# A nanobody against a helix and strand of redox-active disulfide protein 2

The target was the bacterial redox-active disulfide protein 2: MLIEVFGPGCAKCETLLRNAKAAVEQSGGDHAVVKISDYAAMAARGILSTPALAIDGQLKFQGKVASPTEILDLIKA

The starting nanobody was: QVQLQESGGGLVQAGGSLRVSCAASGRTFDIGLMAWFRQAPGKEREFLAAMFSRGTTRYGDSVRGRFTISRDYAKNSVDLQLDGLRPEDTAVYYCAASDYVPPLRRASLYEYWGQGTQVTVSS

Co-folded model of the target and the binder:
């Protein structure tokens, strides 16, 4: 799966990125994590509040910092 | 930023062993992935092994069972033990790192690279 973390580099955005990396590591699967900081890309996806997270192109949430466990549950779902 | 420095390459006879090391300096916490690649003349860079930030490891198919990636916390390095070396293992061995977790085999998506260390295996 591809996990996309959206945000311009704020503290919450960096925390979500760290949590996503931890979740991918714990999953044991061959998943990837990338960061998207382009404002046009975020607007095109309907993101109004950062940080946000998408999995395989599907927006899962915005405006919050999910824990590694919450992200791992989304990966396993 | 993150600076990577390889060491430990050299000339070795077939069947021998070497240990290559990748020392990281600068901003070194929150690195998502450190990996070893190699490049033989005229070939693409080949993924060998990766170390995740919490210690999980992954290996390329061609080196499974012969190479072992490990972390040396005292030296702040990620090492690759090269055992059972063959002439076809002759290559420049590169350390790479990413702030993210790119697809492991996609060398072009790693942000940080060392200069490489030559490993030459004689028959």
């Amino acid at each position: 799966m591809l996990i996309e973390v959206f945000g311009p580099g704020c503290a919450k955005c960096e925390t979500l990125l760290r949590n996503a990396k931890a979740a991918v590591e714990q999953s044991g699967g061959d998943h990837a994590v990338v960061k998207i900081s382009d404002y046009a890309a975020m607007a095109a996806r309907g993101i109004l509040s950062t940080p946000a997270l998408a999995i395989d192109g599907q927006l899962k949430f915005q405006g919050k910092v999910a824990s590694p466990t919450e992200i791992l549950d989304l990966i396993k779902a | 930023q993150v600076q990577l420095q390889e060491s430990g390459g050299g000339l070795v006879q077939a069947g021998g062993s070497l240990r290559v090391s990748c020392a990281a300096s600068g901003r070194t916490f929150d690195i998502g992935l450190m990996a070893w690649f190699r490049q033989a003349p005229g070939k693409e860079r080949e993924f060998l092994a990766a170390m995740f930030s919490r210690g999980t490891t992954r290996y390329g198919d061609s080196v499974r069972g012969r190479f072992t990636i490990s972390r040396d916390y005292a030296k702040n390095s990620v090492d690759l033990q090269l055992d059972g070396l063959r002439p076809e293992d002759t290559a420049v061995y590169y350390c790479a790192a990413s702030d993210y977790v790119p697809p492991l085999r996609r060398a072009s998506l790693y942000e940080y690279w060392g200069q490489g260390t030559q490993v030459t295996v004689s028959s």

The site spanned a target helix (L17 to Q26), a loop (G28 to H31) and a strand (A32 to K35). The binder's CDR1 lay by the helix, CDR2 gathered around target E25, and CDR3 reached across helix and strand. Nanobody numbering is sequential along the chain.

However plausible they seem, all the structures and binding effects here were computed, and none was measured. Each trial was compared with the baseline, the best design up to that point.

## The binder loops across the site

Trial 1 made the binder swaps T56→Y + Y100→K + P103→M, and predicted binding was reduced. T56 had hydrogen-bonded to target E25, Y100 had rested against L17 and K35, and P103 against A32. The variant could not be placed reliably, leaving its contacts unknown and no single swap to blame.

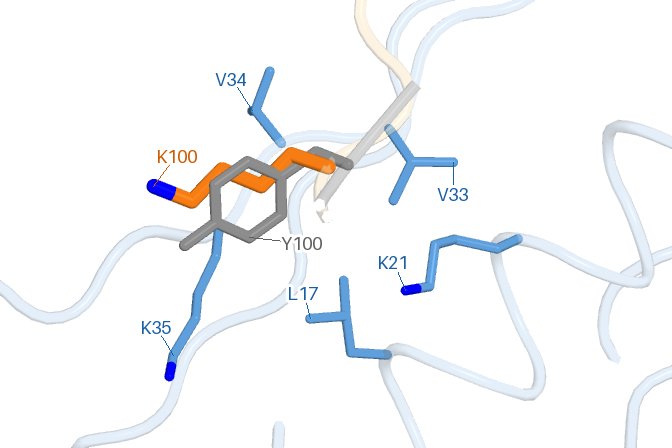
Y100→K overlaid on the earlier pose near target L17, K21 and V33 to K35, with the old side chain gray, the new one orange and target residues blue. Throughout, dashed lines are the polar contacts of just the one model drawn; a bond that most other predictions lack is treated as absent in the text.

Trial 2, G32→L + R58→Q, ranked lower. Binder G32 had only grazed target K21, while R58 had hydrogen-bonded to the backbone of G28. No dependable pose emerged. Leucine may have crowded the site, or glutamine may have been too short for that bond.

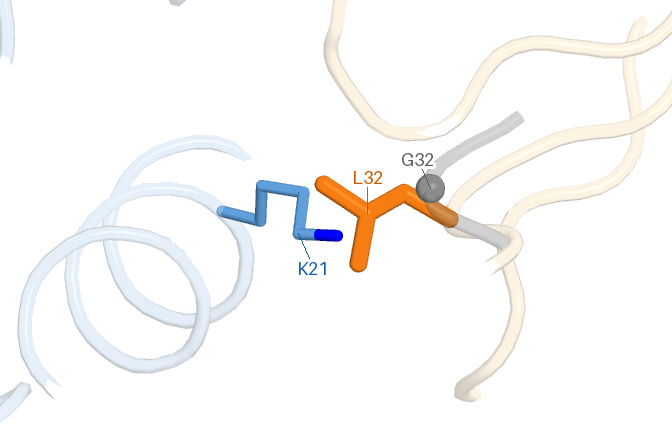
G32→L overlaid on the earlier pose, beside target K21.

With F52→W + R54→P + G55→P in trial 3, the modelled interface deteriorated. All three positions had met target E25, the last two through backbone hydrogen bonds. Proline has no amide hydrogen to donate, a plausible cost, though the pose was too uncertain to tell.

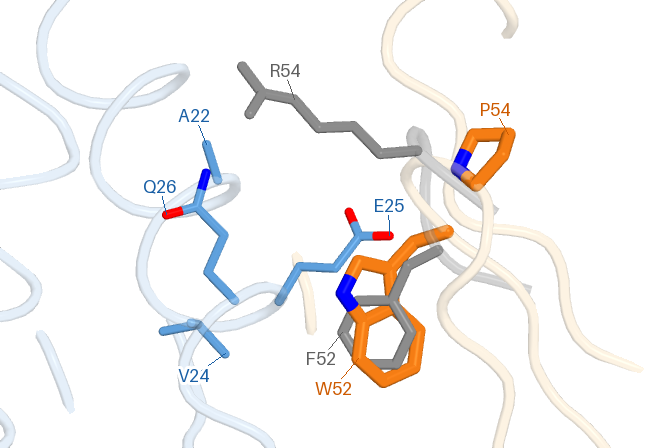
F52→W and R54→P overlaid on the earlier pose, near target A22 and V24 to Q26.

Trial 4 brought S53→P + Y100→M + V101→I, and the modelled interaction got stronger. Binder M100 kept tyrosine's contacts with target L17 and K35 and added V34. I101 retained K21, V33 and the backbone bond to V33, and also reached V24. P53, like serine, hardly met E25. Flexible methionine and the larger isoleucine probably fitted this nonpolar patch more closely, although neither was tested alone. All three swaps entered the baseline.

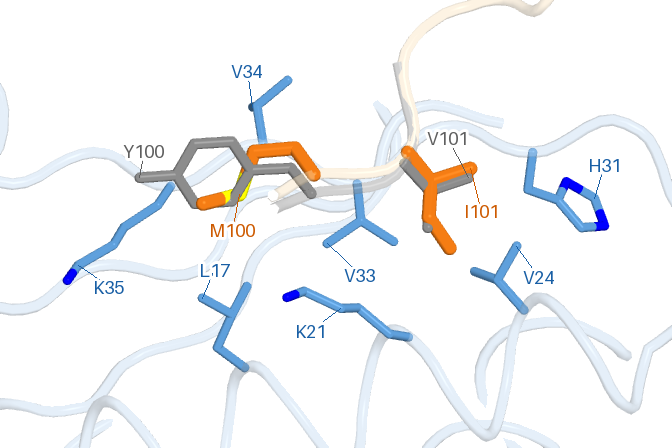
V101→I and Y100→M among target L17, K21, V24, H31 and V33 to K35.

## Along the helix and into the target loop

In trial 5, R54→W ranked far lower. Binder R54 had lain against target E25 and bonded to it through the backbone. Tryptophan gave no trustworthy pose, perhaps because its rigid rings were too bulky there.

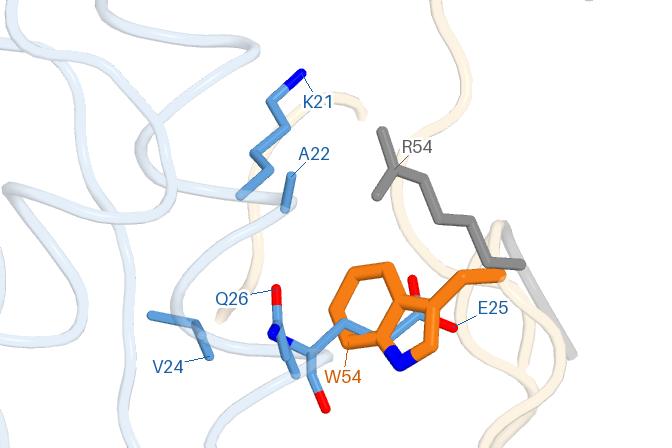
R54→W overlaid on the earlier pose, near target K21, A22 and V24 to Q26.

Trial 6 combined F52→Y + D99→L + M100→L, and predicted binding was sharply reduced. Previously, binder F52 had touched target E25, D99 had made a backbone bond to K21, and M100 had spanned L17, V34 and K35. With the new placement unresolved, the cause remained open.

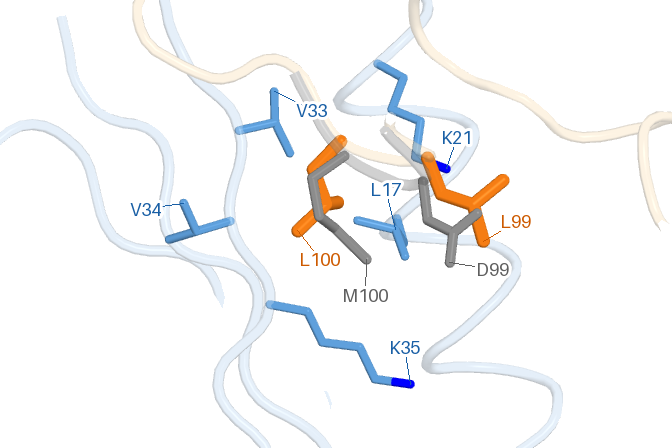
M100→L and D99→L overlaid on the earlier pose, near target L17, K21 and V33 to K35.

The modelled interaction got much stronger with P102→V in trial 7. Proline had just brushed target A32, and valine only skimmed D30, H31 and A32, so direct contact explained little. Elsewhere, binder R54 gained target A22, M100 gained K21, and I101 lost V24. A backbone bond to K21 passed from binder D30 to I31. Removing proline's constraint may have let the loops settle differently. V102 was carried forward.

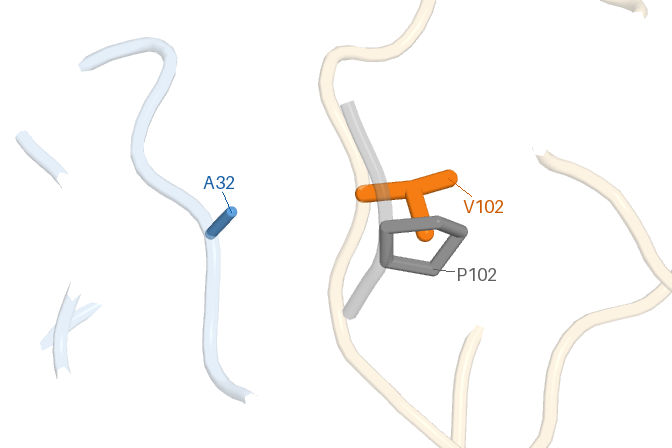
P102→V beside target A32.

## Around E25 and the strand

For trial 8, G55→E + M100→Y, the modelled interface deteriorated badly. Binder E55 kept the backbone bond to target E25 but put one acid near another. Methionine by now touched L17, K21, V33, V34 and K35, whereas tyrosine reached only the last two. Either swap could have contributed.

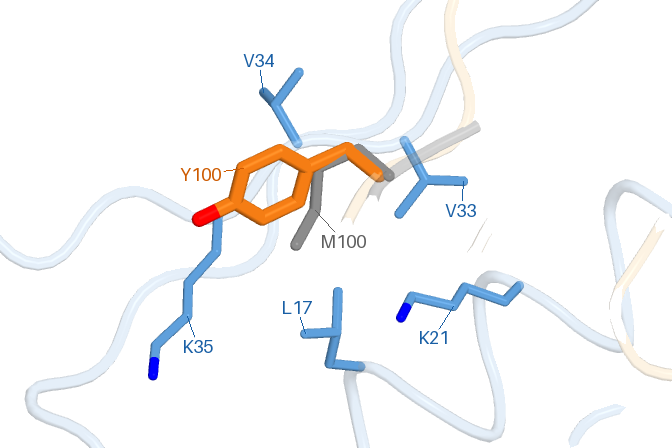
M100→Y near target L17, K21 and V33 to K35.

Trial 9, G55→E + M100→Y + R105→S, also ranked far lower. Binder R105 had made no lasting target contact, and this time no convincing pose was found. The first two swaps had already fared poorly together, so serine's part was unclear.

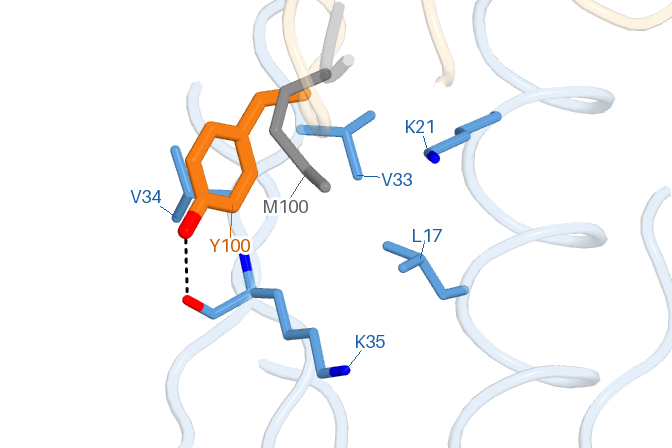
M100→Y with target L17, K21 and V33 to K35.

P103→S, in trial 10, made the modelled interaction much weaker. Proline had lightly touched target D30 and A32, and serine only D30. Three contacts gained in trial 7 disappeared: binder I31 and M100 with target K21, and R54 with A22. This proline probably helped hold CDR3 in shape.

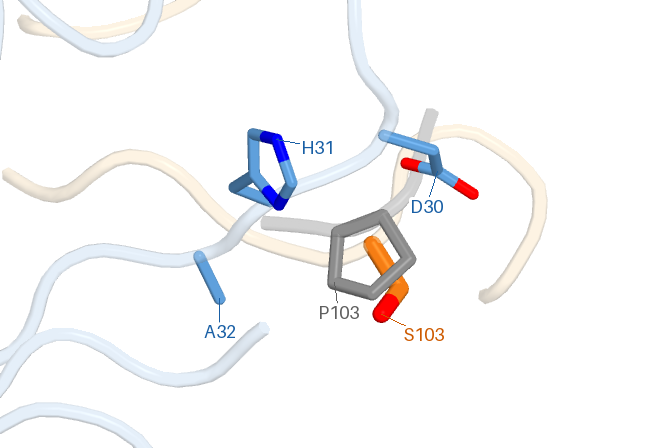
P103→S beside target D30, H31 and A32.

In trial 11, F52→Y + R54→L improved predicted binding. Binder Y52 lay against target E25 as phenylalanine had, and L54 preserved arginine's contacts with A22 and E25, including the backbone bond. These unchanged contacts did not explain the gain, though they suggested that position 54 needed no positive charge. Both swaps joined the baseline.

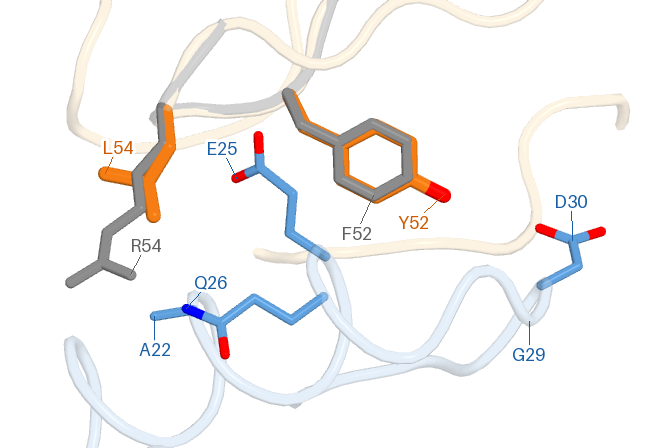
R54→L and F52→Y near target A22, E25, Q26, G29 and D30.

## The flanks of CDR3

After S98→T + R105→S in trial 12, predicted binding was essentially unchanged. Neither binder position touched the target consistently, before or after. M100 lost target L17 and K21 with little apparent cost, a caution against reading much into any one contact. The baseline stayed as it was.

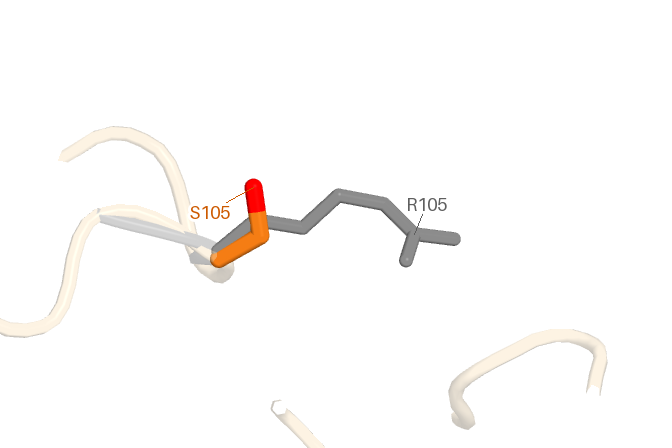
R105→S, with no target residue close enough to be drawn.

Trial 13 tried G55→E + M100→Y + S108→D, and the modelled interface deteriorated greatly. Binder position 108 stayed clear of the target, and E55 kept its backbone bond to E25. Tyrosine again held only V34 and K35, and binder I31 lost its bond to K21. The result echoed trial 8, with no sign that aspartate compensated.

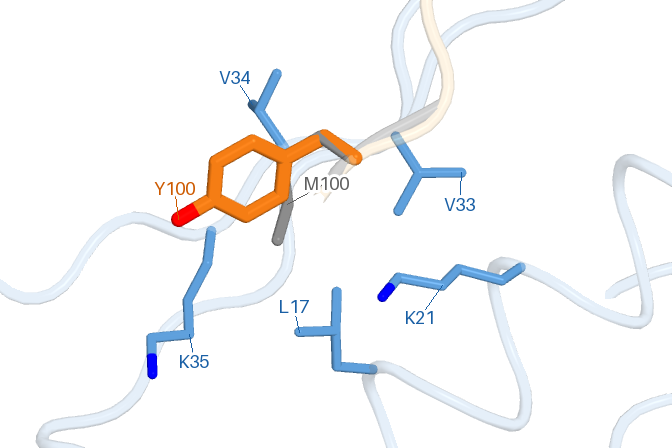
M100→Y alongside target L17, K21 and V33 to K35.

## The CDR2 turn and the middle of CDR3

Y52→S + L54→I ranked far lower in trial 14. Both original binder residues had rested on target E25, and L54 on A22 as well. The variant had no settled pose. Serine removed an aromatic surface and isoleucine branched closer to the backbone, and either might have disturbed the fit.

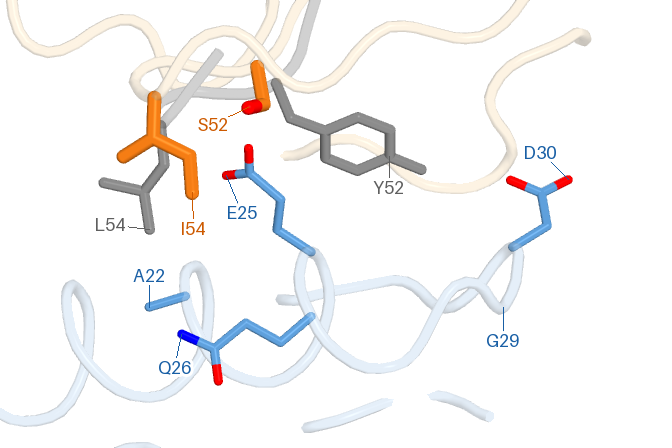
L54→I and Y52→S overlaid on the earlier pose, near target A22, E25, Q26, G29 and D30.

Trial 15, G55→W, greatly reduced predicted binding. The binder's glycine had made a backbone bond to target E25, while the tryptophan variant could not be positioned with confidence. The turn may have lacked room for a side chain.

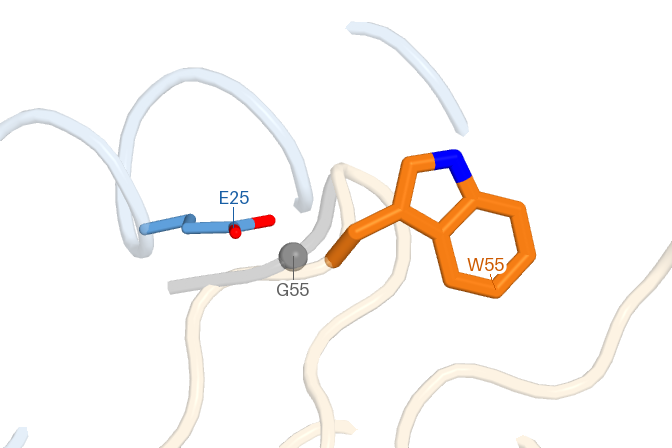
G55→W beside target E25.

With G55→E alone, in trial 16, the modelled interaction got much weaker. The bond to target E25 survived, but binder I31 and M100 lost K21. Binder D30 regained its bond to K21 while approaching the like-charged target E14, and I101 picked up A32. This swap was thus costly even without M100→Y. Repulsion may have contributed, but tryptophan's result suggested a broader need for glycine's small size or backbone freedom.

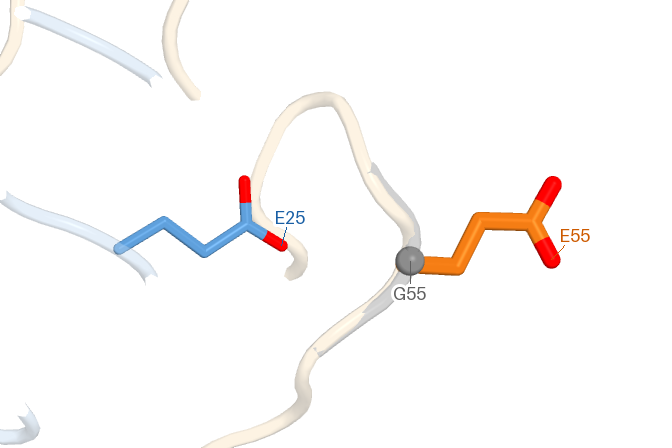
G55→E beside target E25.

In trial 17, I101→W ranked far lower. The binder's isoleucine had nestled against target K21 and V33, pairing backbone to backbone with V33. Tryptophan yielded no reliable pose, probably being too large for a space that accepted valine and isoleucine.

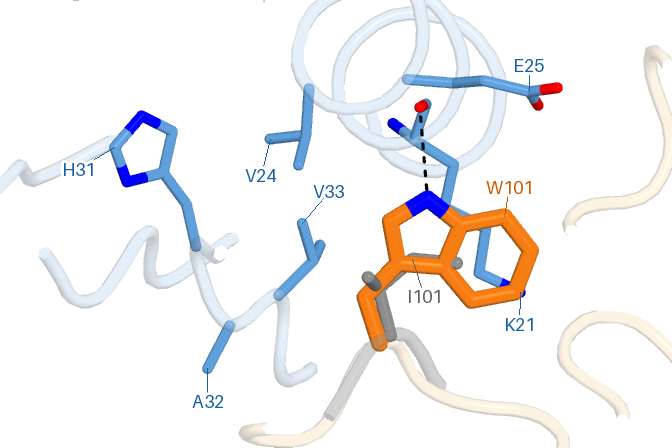
I101→W among target K21, V24, E25 and H31 to V33.

## What the target asks of a binder

The best design came from trial 11 and ranked far higher than the start, with a confidently modelled interface. It carried F52→Y + S53→P + R54→L + Y100→M + V101→I + P102→V.

Its sequence was: QVQLQESGGGLVQAGGSLRVSCAASGRTFDIGLMAWFRQAPGKEREFLAAMYPLGTTRYGDSVRGRFTISRDYAKNSVDLQLDGLRPEDTAVYYCAASDMIVPLRRASLYEYWGQGTQVTVSS

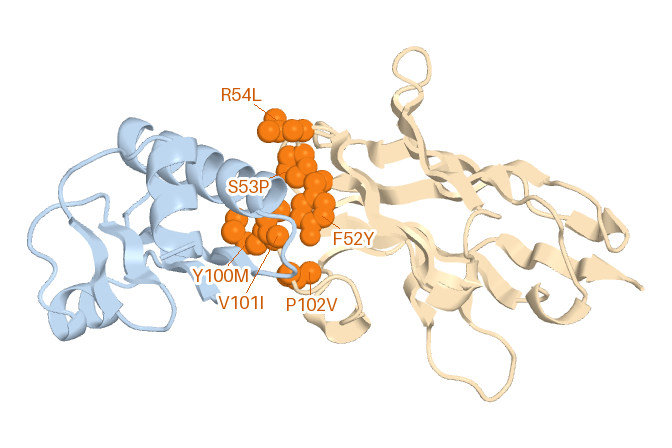
The final complex, with the target pale blue, the binder pale orange and side chains that differ from the start as orange spheres.

The predictions favor a CDR2 wrapped around target E25, with an aromatic residue at binder position 52, leucine at 54, glycine at 55 and a hydrogen-bonding threonine at 56. In CDR3, they favor flexible, nonpolar methionine at 100, bridging helix and strand, and a compact branched residue at 101, paired with target V33. The preferences at 52, 54, 56 and 100 rest largely on combined swaps. Valine at 102 and proline at 103 are favored, apparently for loop shape. Backbone bonds from binder I31 and D99 to target K21, and from binder L104 to target D30, complete the modelled interface.

The predictions argue against tryptophan at binder positions 54, 55 and 101, glutamate at 55 and serine at 103. Overall, they favor moderately sized nonpolar side chains that leave room for the binder's backbone to reach target K21, E25 and V33.